Side-chain swaps in a nanobody against glutaredoxin 3

The nanobody covered the Cys-Pro-Tyr-Cys region of glutaredoxin 3 from Pentapetalae, where a loop runs into a helix. This surface offered two tyrosines and a proline, bordered by lysines and arginines.

Target sequence: MAASYARLTAAALVLIALAPTFLQSSVSASSVGKFVDETINSHKIVIFSKTYCPYCKRAKGFFKQLNQVPHVVELDERDDGAKIQDVLINIVGRRTVPQVFVNAQHLGGSDDVAASYESGHLHRLLGIKSEGHDDL

Starting nanobody: QVQLQESGGGLVQAGGSLRLSCAGSGRISSDYILAWFRQAPGKEREFVSSITWKGEETVYRDSVKGRFTIARDNAANAVYLQMNSLKPEDTAVYYCAAFYDDRDVDYWGQGTQVTVSS

In silico complex, binder last:
């Protein structure tokens, strides 16, 4: 009966799919890289920030105006903050703050958030209606 | 190299006011954020307030909002901290700082002592 072969084939496929997940967990022994990647992918809005940075306050302000609550990582309050900035330069080519991600996509810094807000692009990324304008 | 020098510290009674000044020497670019930090004995240095080049954005530590006001004079290469309604917990050495938004603080002043007596 070929049923035992079908079960073995299905079990092998399941094991193959689970094995890459386990190996990726061990690759994240670079705890800073894993933290950054997991953070970006686990939240709708992520801002890498410093508490004392006025440009970070500006970026947060646009989300506040849209009644959105971003997930904020305050790098100056972490021992690994500089290492996180090193990871950001590898991911997006910049280590400046703020760095903003929406739906796991890099939006940019304070000026990029401002431009996206003014154009209505940020509203579309967030799935909310543009104030005063409904067209592109 | 930028050098920062604070002044205006001293002894004041609770409820009183002080104005700290920080004079910069050297070239401070328009990209620099200017800030005040403070350090009480036995504690870590903590952020107090910061201001952008054009003065359009300011940040305050929650415990000083409404009591402290930061201002900068770019022609004088200076930043000021007006401290009103001072409390004993404001007692610290106050440091002027300058930095870009992509780095840790680049330049520190030497500090000025503020002591608030109860």
């Amino acid at each position: 009966m070929a049923a035992s072969y079908a079960r073995l084939t299905a079990a092998a496929l399941v094991l193959i799919a689970l094995a890459p997940t386990f190996l990726q967990s061990s690759v994240s022994a670079s705890s800073v890289g894993k933290f950054v990647d997991e953070t970006i992918n686990s939240h709708k809005i992520v801002i890498f920030s410093k508490t004392y940075c006025p440009y970070c306050k500006r970026a947060k302000g646009f989300f506040k105006q849209l009644n959105q609550v971003p997930h904020v990582v305050e790098l100056d309050e972490r021992d690994d903050g500089a290492k996180i900035q090193d990871v950001l330069i590898n991911i997006v080519g910049r280590r400046t703050v703020p760095q903003v991600f929406v739906n796991a996509q890099h939006l940019g810094g304070s000026d990029d958030v401002a431009a996206s807000y003014e154009s209505g692009h940020l509203h579309r990324l967030l799935g909310i209606k543009s104030e005063g304008h409904d067209d592109l | 190299q930028v050098q920062l020098q604070e002044s205006g510290g001293g002894l004041v009674q609770a409820g009183g006011s002080l104005r700290l000044s920080c004079a910069g020497s050297g070239r401070i670019s328009s990209d620099y954020i200017l800030a005040w930090f403070r350090q009480a004995p036995g504690k870590e240095r903590e952020f107090v307030s910061s201001i952008t080049w054009k003065g359009e954005e300011t940040v305050y530590r929650d415990s000083v909002k409404g009591r402290f006001t930061i201002a900068r004079d770019n022609a004088a290469n200076a930043v000021y901290l007006q401290m009103n309604s001072l409390k004993p917990e404001d007692t610290a050495v106050y440091y002027c700082a300058a930095f870009y938004d992509d780095r840790d603080v680049d330049y520190w002043g030497q500090g000025t002592q503020v002591t608030v007596s109860s």

All structures and outcomes here were computed by prediction, and none was measured. Numbering is sequential along each chain and follows no antibody scheme. Each mutant was made from, and compared with, the best design so far, called the baseline.

With F99Y engineered into CDR3, the nanobody was predicted to be a far looser partner. F99 had rested against target Y52, and the mutant had no reliable placement. Tyrosine adds only a hydroxyl, so this spot may have lacked room or a hydrogen-bond partner for it.

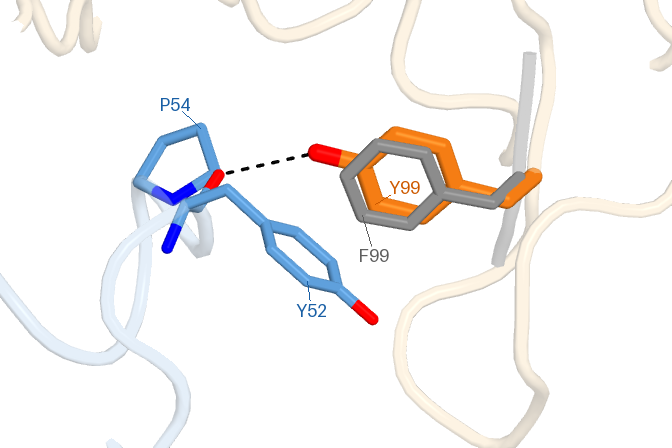
F99Y near target Y52 and P54, with the old side chain gray, the new one orange and target residues blue. These views use one predicted model apiece and draw its polar contacts as dashes; the description keeps to bonds found in a majority of the models.

With S50K in CDR2, predicted binding was far worse. S50 had hydrogen-bonded to the backbone of target Y52 and lain against P54. A long lysine probably could not fit so close to the target's main chain, and no dependable complex emerged.

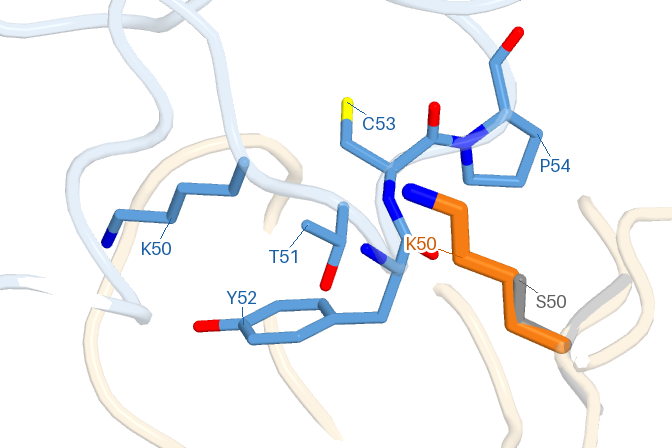
S50K laid onto the baseline pose, with target K50, T51, Y52, C53 and P54.

In models of the complex, V59Y bound far less favorably than the baseline. This CDR2 valine had sat against target P54 and K57. The mutant's position was uncertain, but a ring may have been too bulky there.

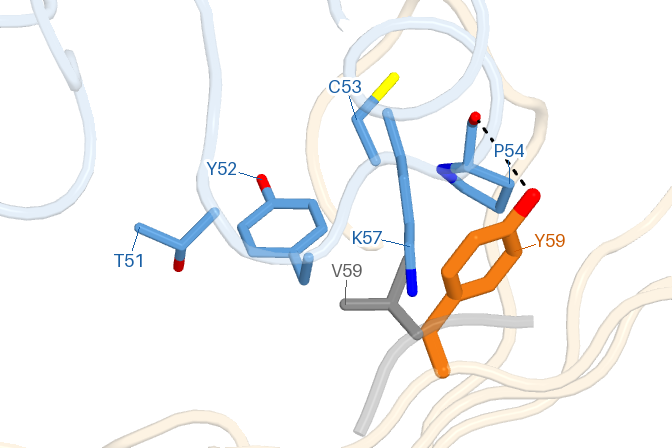
V59Y beside target Y52, P54 and K57.

The pair S50D/F99L fell far below the baseline in prediction and gave no trustworthy pose. It replaced both the serine bonded to target Y52 and the ring lying against that tyrosine, so neither swap could be blamed alone.

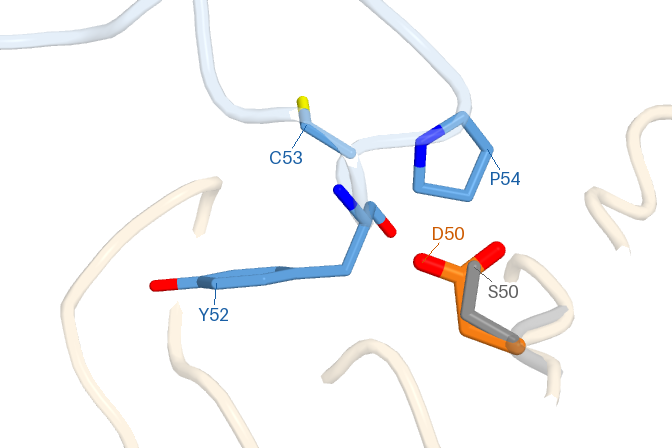
S50D laid onto the baseline pose, with target Y52, C53 and P54.

Introducing I33R in CDR1 was expected to loosen binding greatly. I33 had made nonpolar contact with target P54 and Y55, and the mutant could not be placed reliably. A long, charged side chain presumably suited those rings poorly.

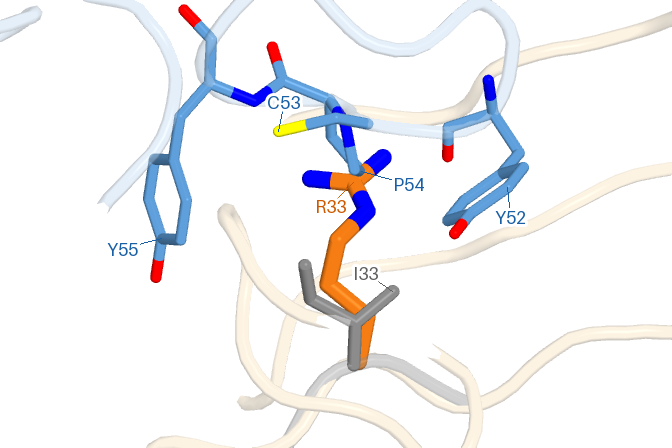
I33R laid onto the baseline pose, with target Y52, C53, P54 and Y55.

With T58E/D104M in place, modelled binding was worse and the pose uncertain. The backbone of T58 in CDR2 had hydrogen-bonded to target K57, while D104 in CDR3 had formed a salt bridge with target K50. Methionine cannot make that bridge, a plausible cost, although the swaps were not separated.

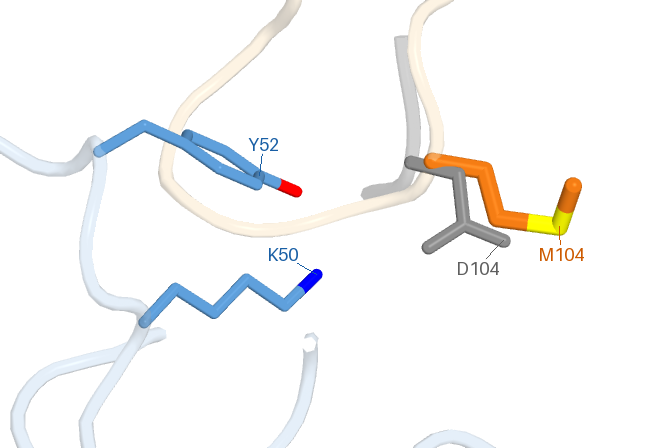
D104M laid onto the baseline pose, with target K50 and Y52.

The E57R mutant bound far less favorably in the models and had no convincing placement. E57 in CDR2 had lain against target P54 and R58, so the charge reversal may have brought repulsion from that arginine and neighboring target K57.

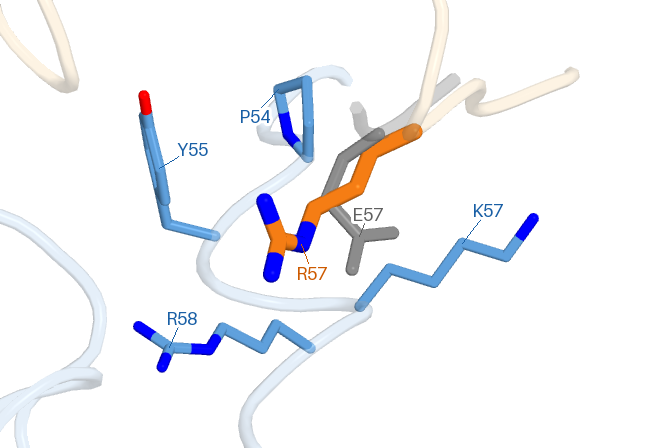
E57R near target P54, Y55, K57 and R58.

G55D in CDR2 outperformed the baseline in prediction and was carried forward. The glycine had made no consistent contact, and the aspartate only grazed target Y55. Elsewhere, binder I33 gained contact with target C53, and binder E57 lost its packing against target P54. Extra negative charge may have suited the basic surroundings, but the contacts offered no clear explanation.

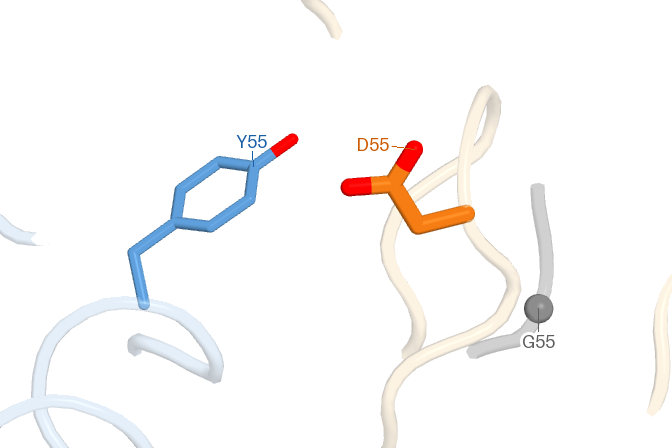
G55D near target Y55, with the old binder laid onto the new pose.

Putting I33E into this baseline gave a far looser predicted partner. The isoleucine had been touching target C53 and P54, and the mutant had no dependable pose. Both charges had now fared badly here, suggesting a need for a nonpolar side chain.

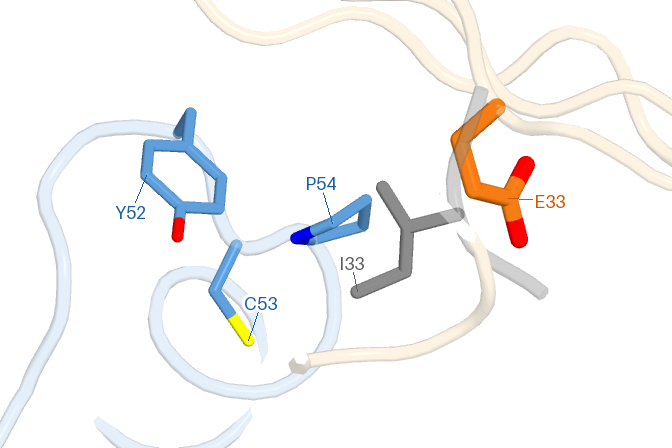
I33E beside target Y52, C53 and P54.

With R103G in CDR3, predicted binding was far better, and this became the baseline. The arginine had held no lasting contact, whereas the glycine backbone hydrogen-bonded to target Y52. Binder D101 gained contact with target T96 and recovered two interactions seen at the start, packing against target Y55 and a backbone bond with V97. Binder I33 left target C53. Glycine may have let the loop settle closer, while removing a positive charge near target K50.

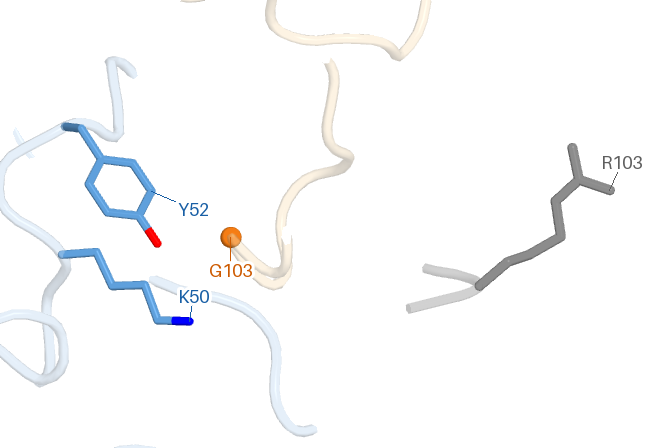
R103G near target K50 and Y52, with the old binder laid onto the new pose.

In the modelled complex, Y32F/V105I bound more favorably, and both swaps were kept. Neither position, in CDR1 and CDR3 respectively, touched the target consistently before or after. Both became more hydrophobic, but the contacts did not explain the gain.

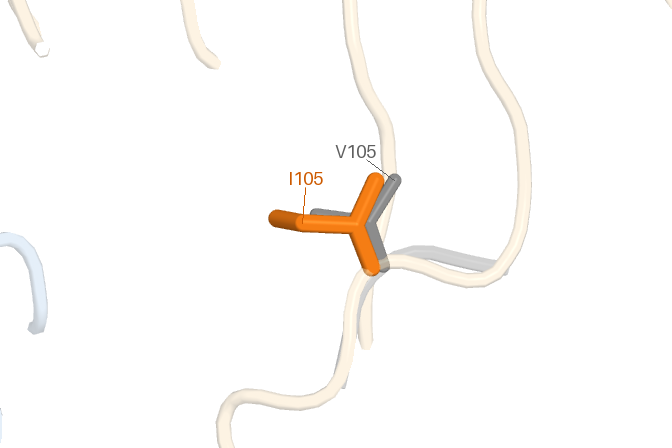
V105I, with no target residue close enough to be drawn.

F99I underperformed the baseline in prediction. Isoleucine still met target Y52, but binder D101 lost its contacts with target Y55 and T96 and its backbone bond with V97. The phenyl ring may therefore have helped to position the rest of CDR3.

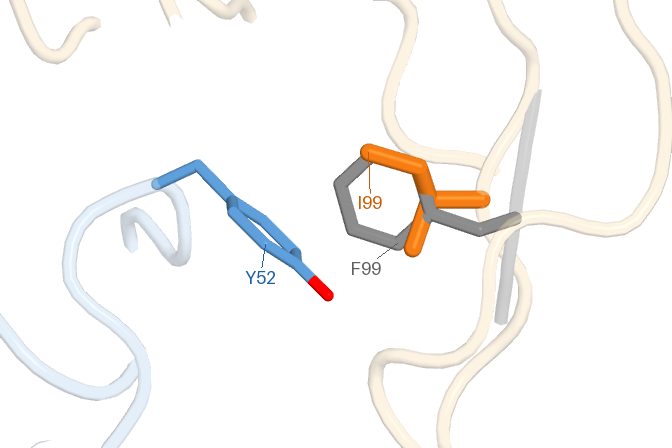
F99I beside target Y52.

Engineering in E57N/D101P/G103I was predicted to make a far looser partner. Binder position 57 stayed at the fringe of the interface. P101, lacking an amide hydrogen, lost the backbone bond with target V97, and I103 lost the glycine's backbone bonds to target K50 and Y52. Binder D102 also let go of target K50, Q85 and R95, although binder D104 gained contact with that arginine. This suggested a distorted CDR3, without singling out one swap.

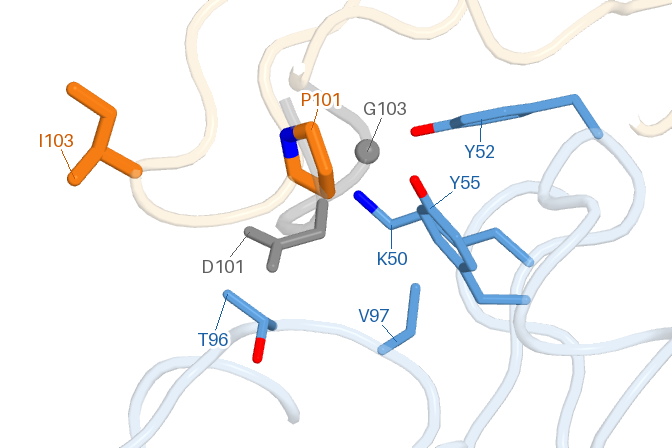
D101P and G103I with target K50, Y52, Y55, T96 and V97.

With D102M in CDR3, computed binding was far worse. D102 had bonded through its backbone to target K50 and Q85 and rested against R95, whereas methionine only brushed target Q85 and T96. The bond from binder G103 to target Y52 and the salt bridge from binder D104 to target K50 also disappeared. A short acidic side chain apparently helped to seat the loop among these basic residues.

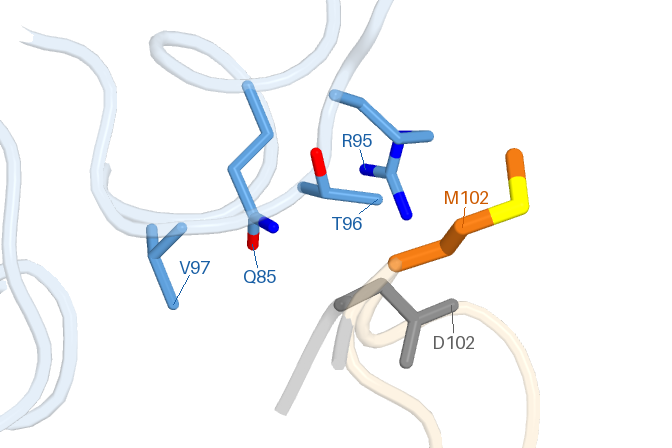
D102M near target Q85, R95, T96 and V97.

In the models, F99A bound far less favorably. Alanine no longer held target Y52, and binder D101 lost target Y55. New contact between binder I33 and target C53, and a salt bridge from binder D102 to target R95, did not compensate. The loss exceeded that with isoleucine, consistent with a need for nonpolar bulk against the tyrosine.

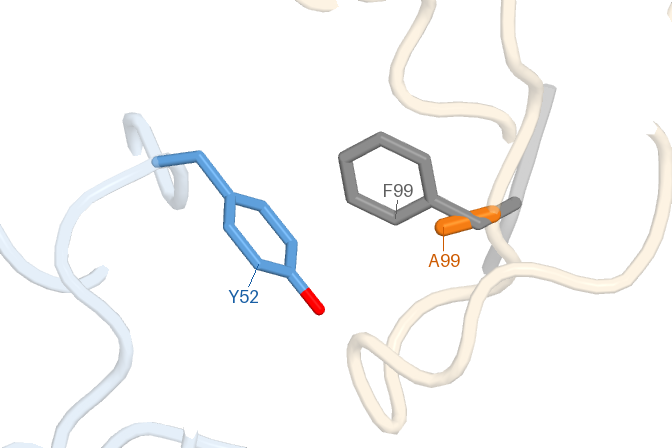
F99A beside target Y52.

The set E57L/Y100R/D101G surpassed the baseline in prediction and was carried forward. Where E57 had only skimmed target P54 and R58, leucine lay against target Y55, a reasonable nonpolar match. Binder position 100 made no stable contact as either residue. G101 gave up packing against target Y55 and T96 but kept the backbone bond with V97, which needs no side chain. No single swap could be credited.

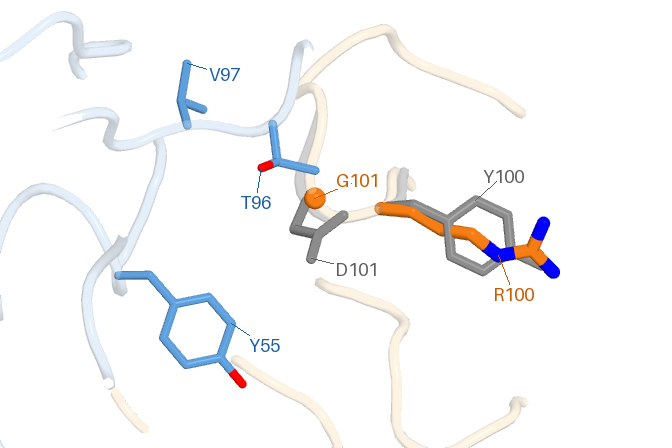
D101G and Y100R with target Y55, T96 and V97.

Adding V59W was expected to loosen binding greatly. Tryptophan kept the valine's contacts with target P54 and K57, reached Y52 and hydrogen-bonded to the backbone of T51, while binder L57 gained target P54. These added contacts did not explain the loss, though together with V59Y the result suggested that large rings fitted poorly here.

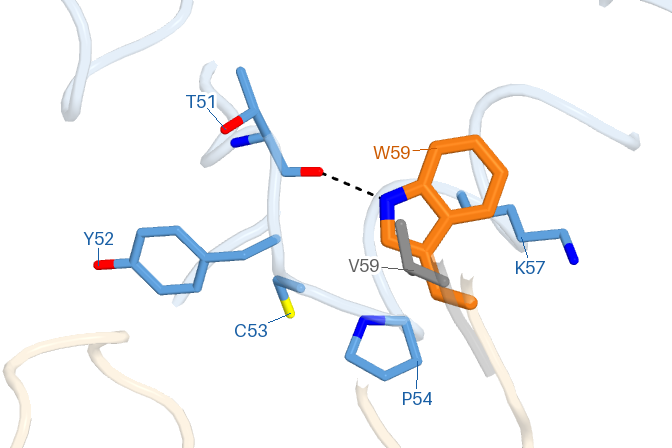
V59W among target T51, Y52, P54 and K57.

With G103K in place, predicted binding was far worse. Lysine only grazed target K50 and Y52, and the backbone bond to the latter was gone. Binder G101 and D102 lost their backbone bonds to target V97 and K50 respectively, and binder I33 lost target Y55. As with arginine and perhaps isoleucine, a large side chain seemed to keep CDR3 from seating.

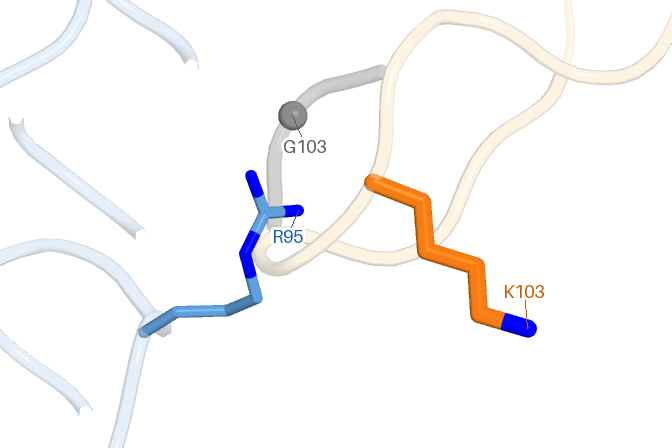
G103K with target R95, the old binder laid onto the new pose.

The best design overall carried Y32F/G55D/E57L/Y100R/D101G/R103G/V105I. It was predicted to bind far better than the starting nanobody, with a confidently modelled interface.

Final nanobody: QVQLQESGGGLVQAGGSLRLSCAGSGRISSDFILAWFRQAPGKEREFVSSITWKDELTVYRDSVKGRFTIARDNAANAVYLQMNSLKPEDTAVYYCAAFRGDGDIDYWGQGTQVTVSS

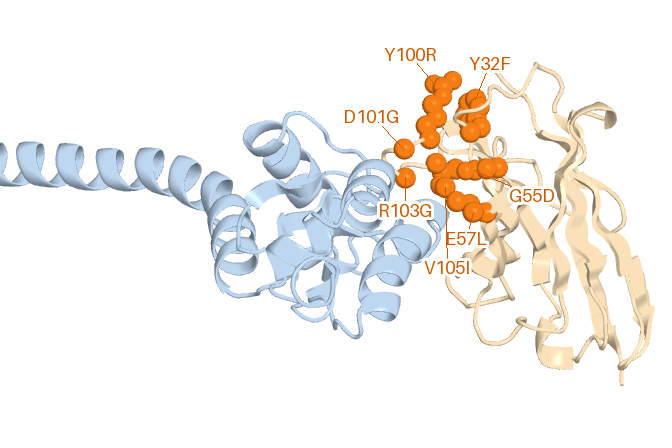
The final complex, with the target pale blue, the binder pale orange and side chains that differ from the start as orange spheres.

The predictions favored a binder that surrounded target Y52 with F99 and the framework residues F37 and F47, and bonded to its backbone through a small S50. They favored covering target P54 and Y55 with modest, uncharged side chains, namely binder I33, T52, L57 and V59, while the T58 backbone held target K57. In CDR3 they favored backbone hydrogen bonds from positions 101 to 103, with glycine at 103 and the acidic D102 and D104 facing target K50 and R95. On the binder, they disfavored charge at 33, positive charge at 50, 57 or 103, large rings at 59, methionine at 102 and every replacement tried for F99.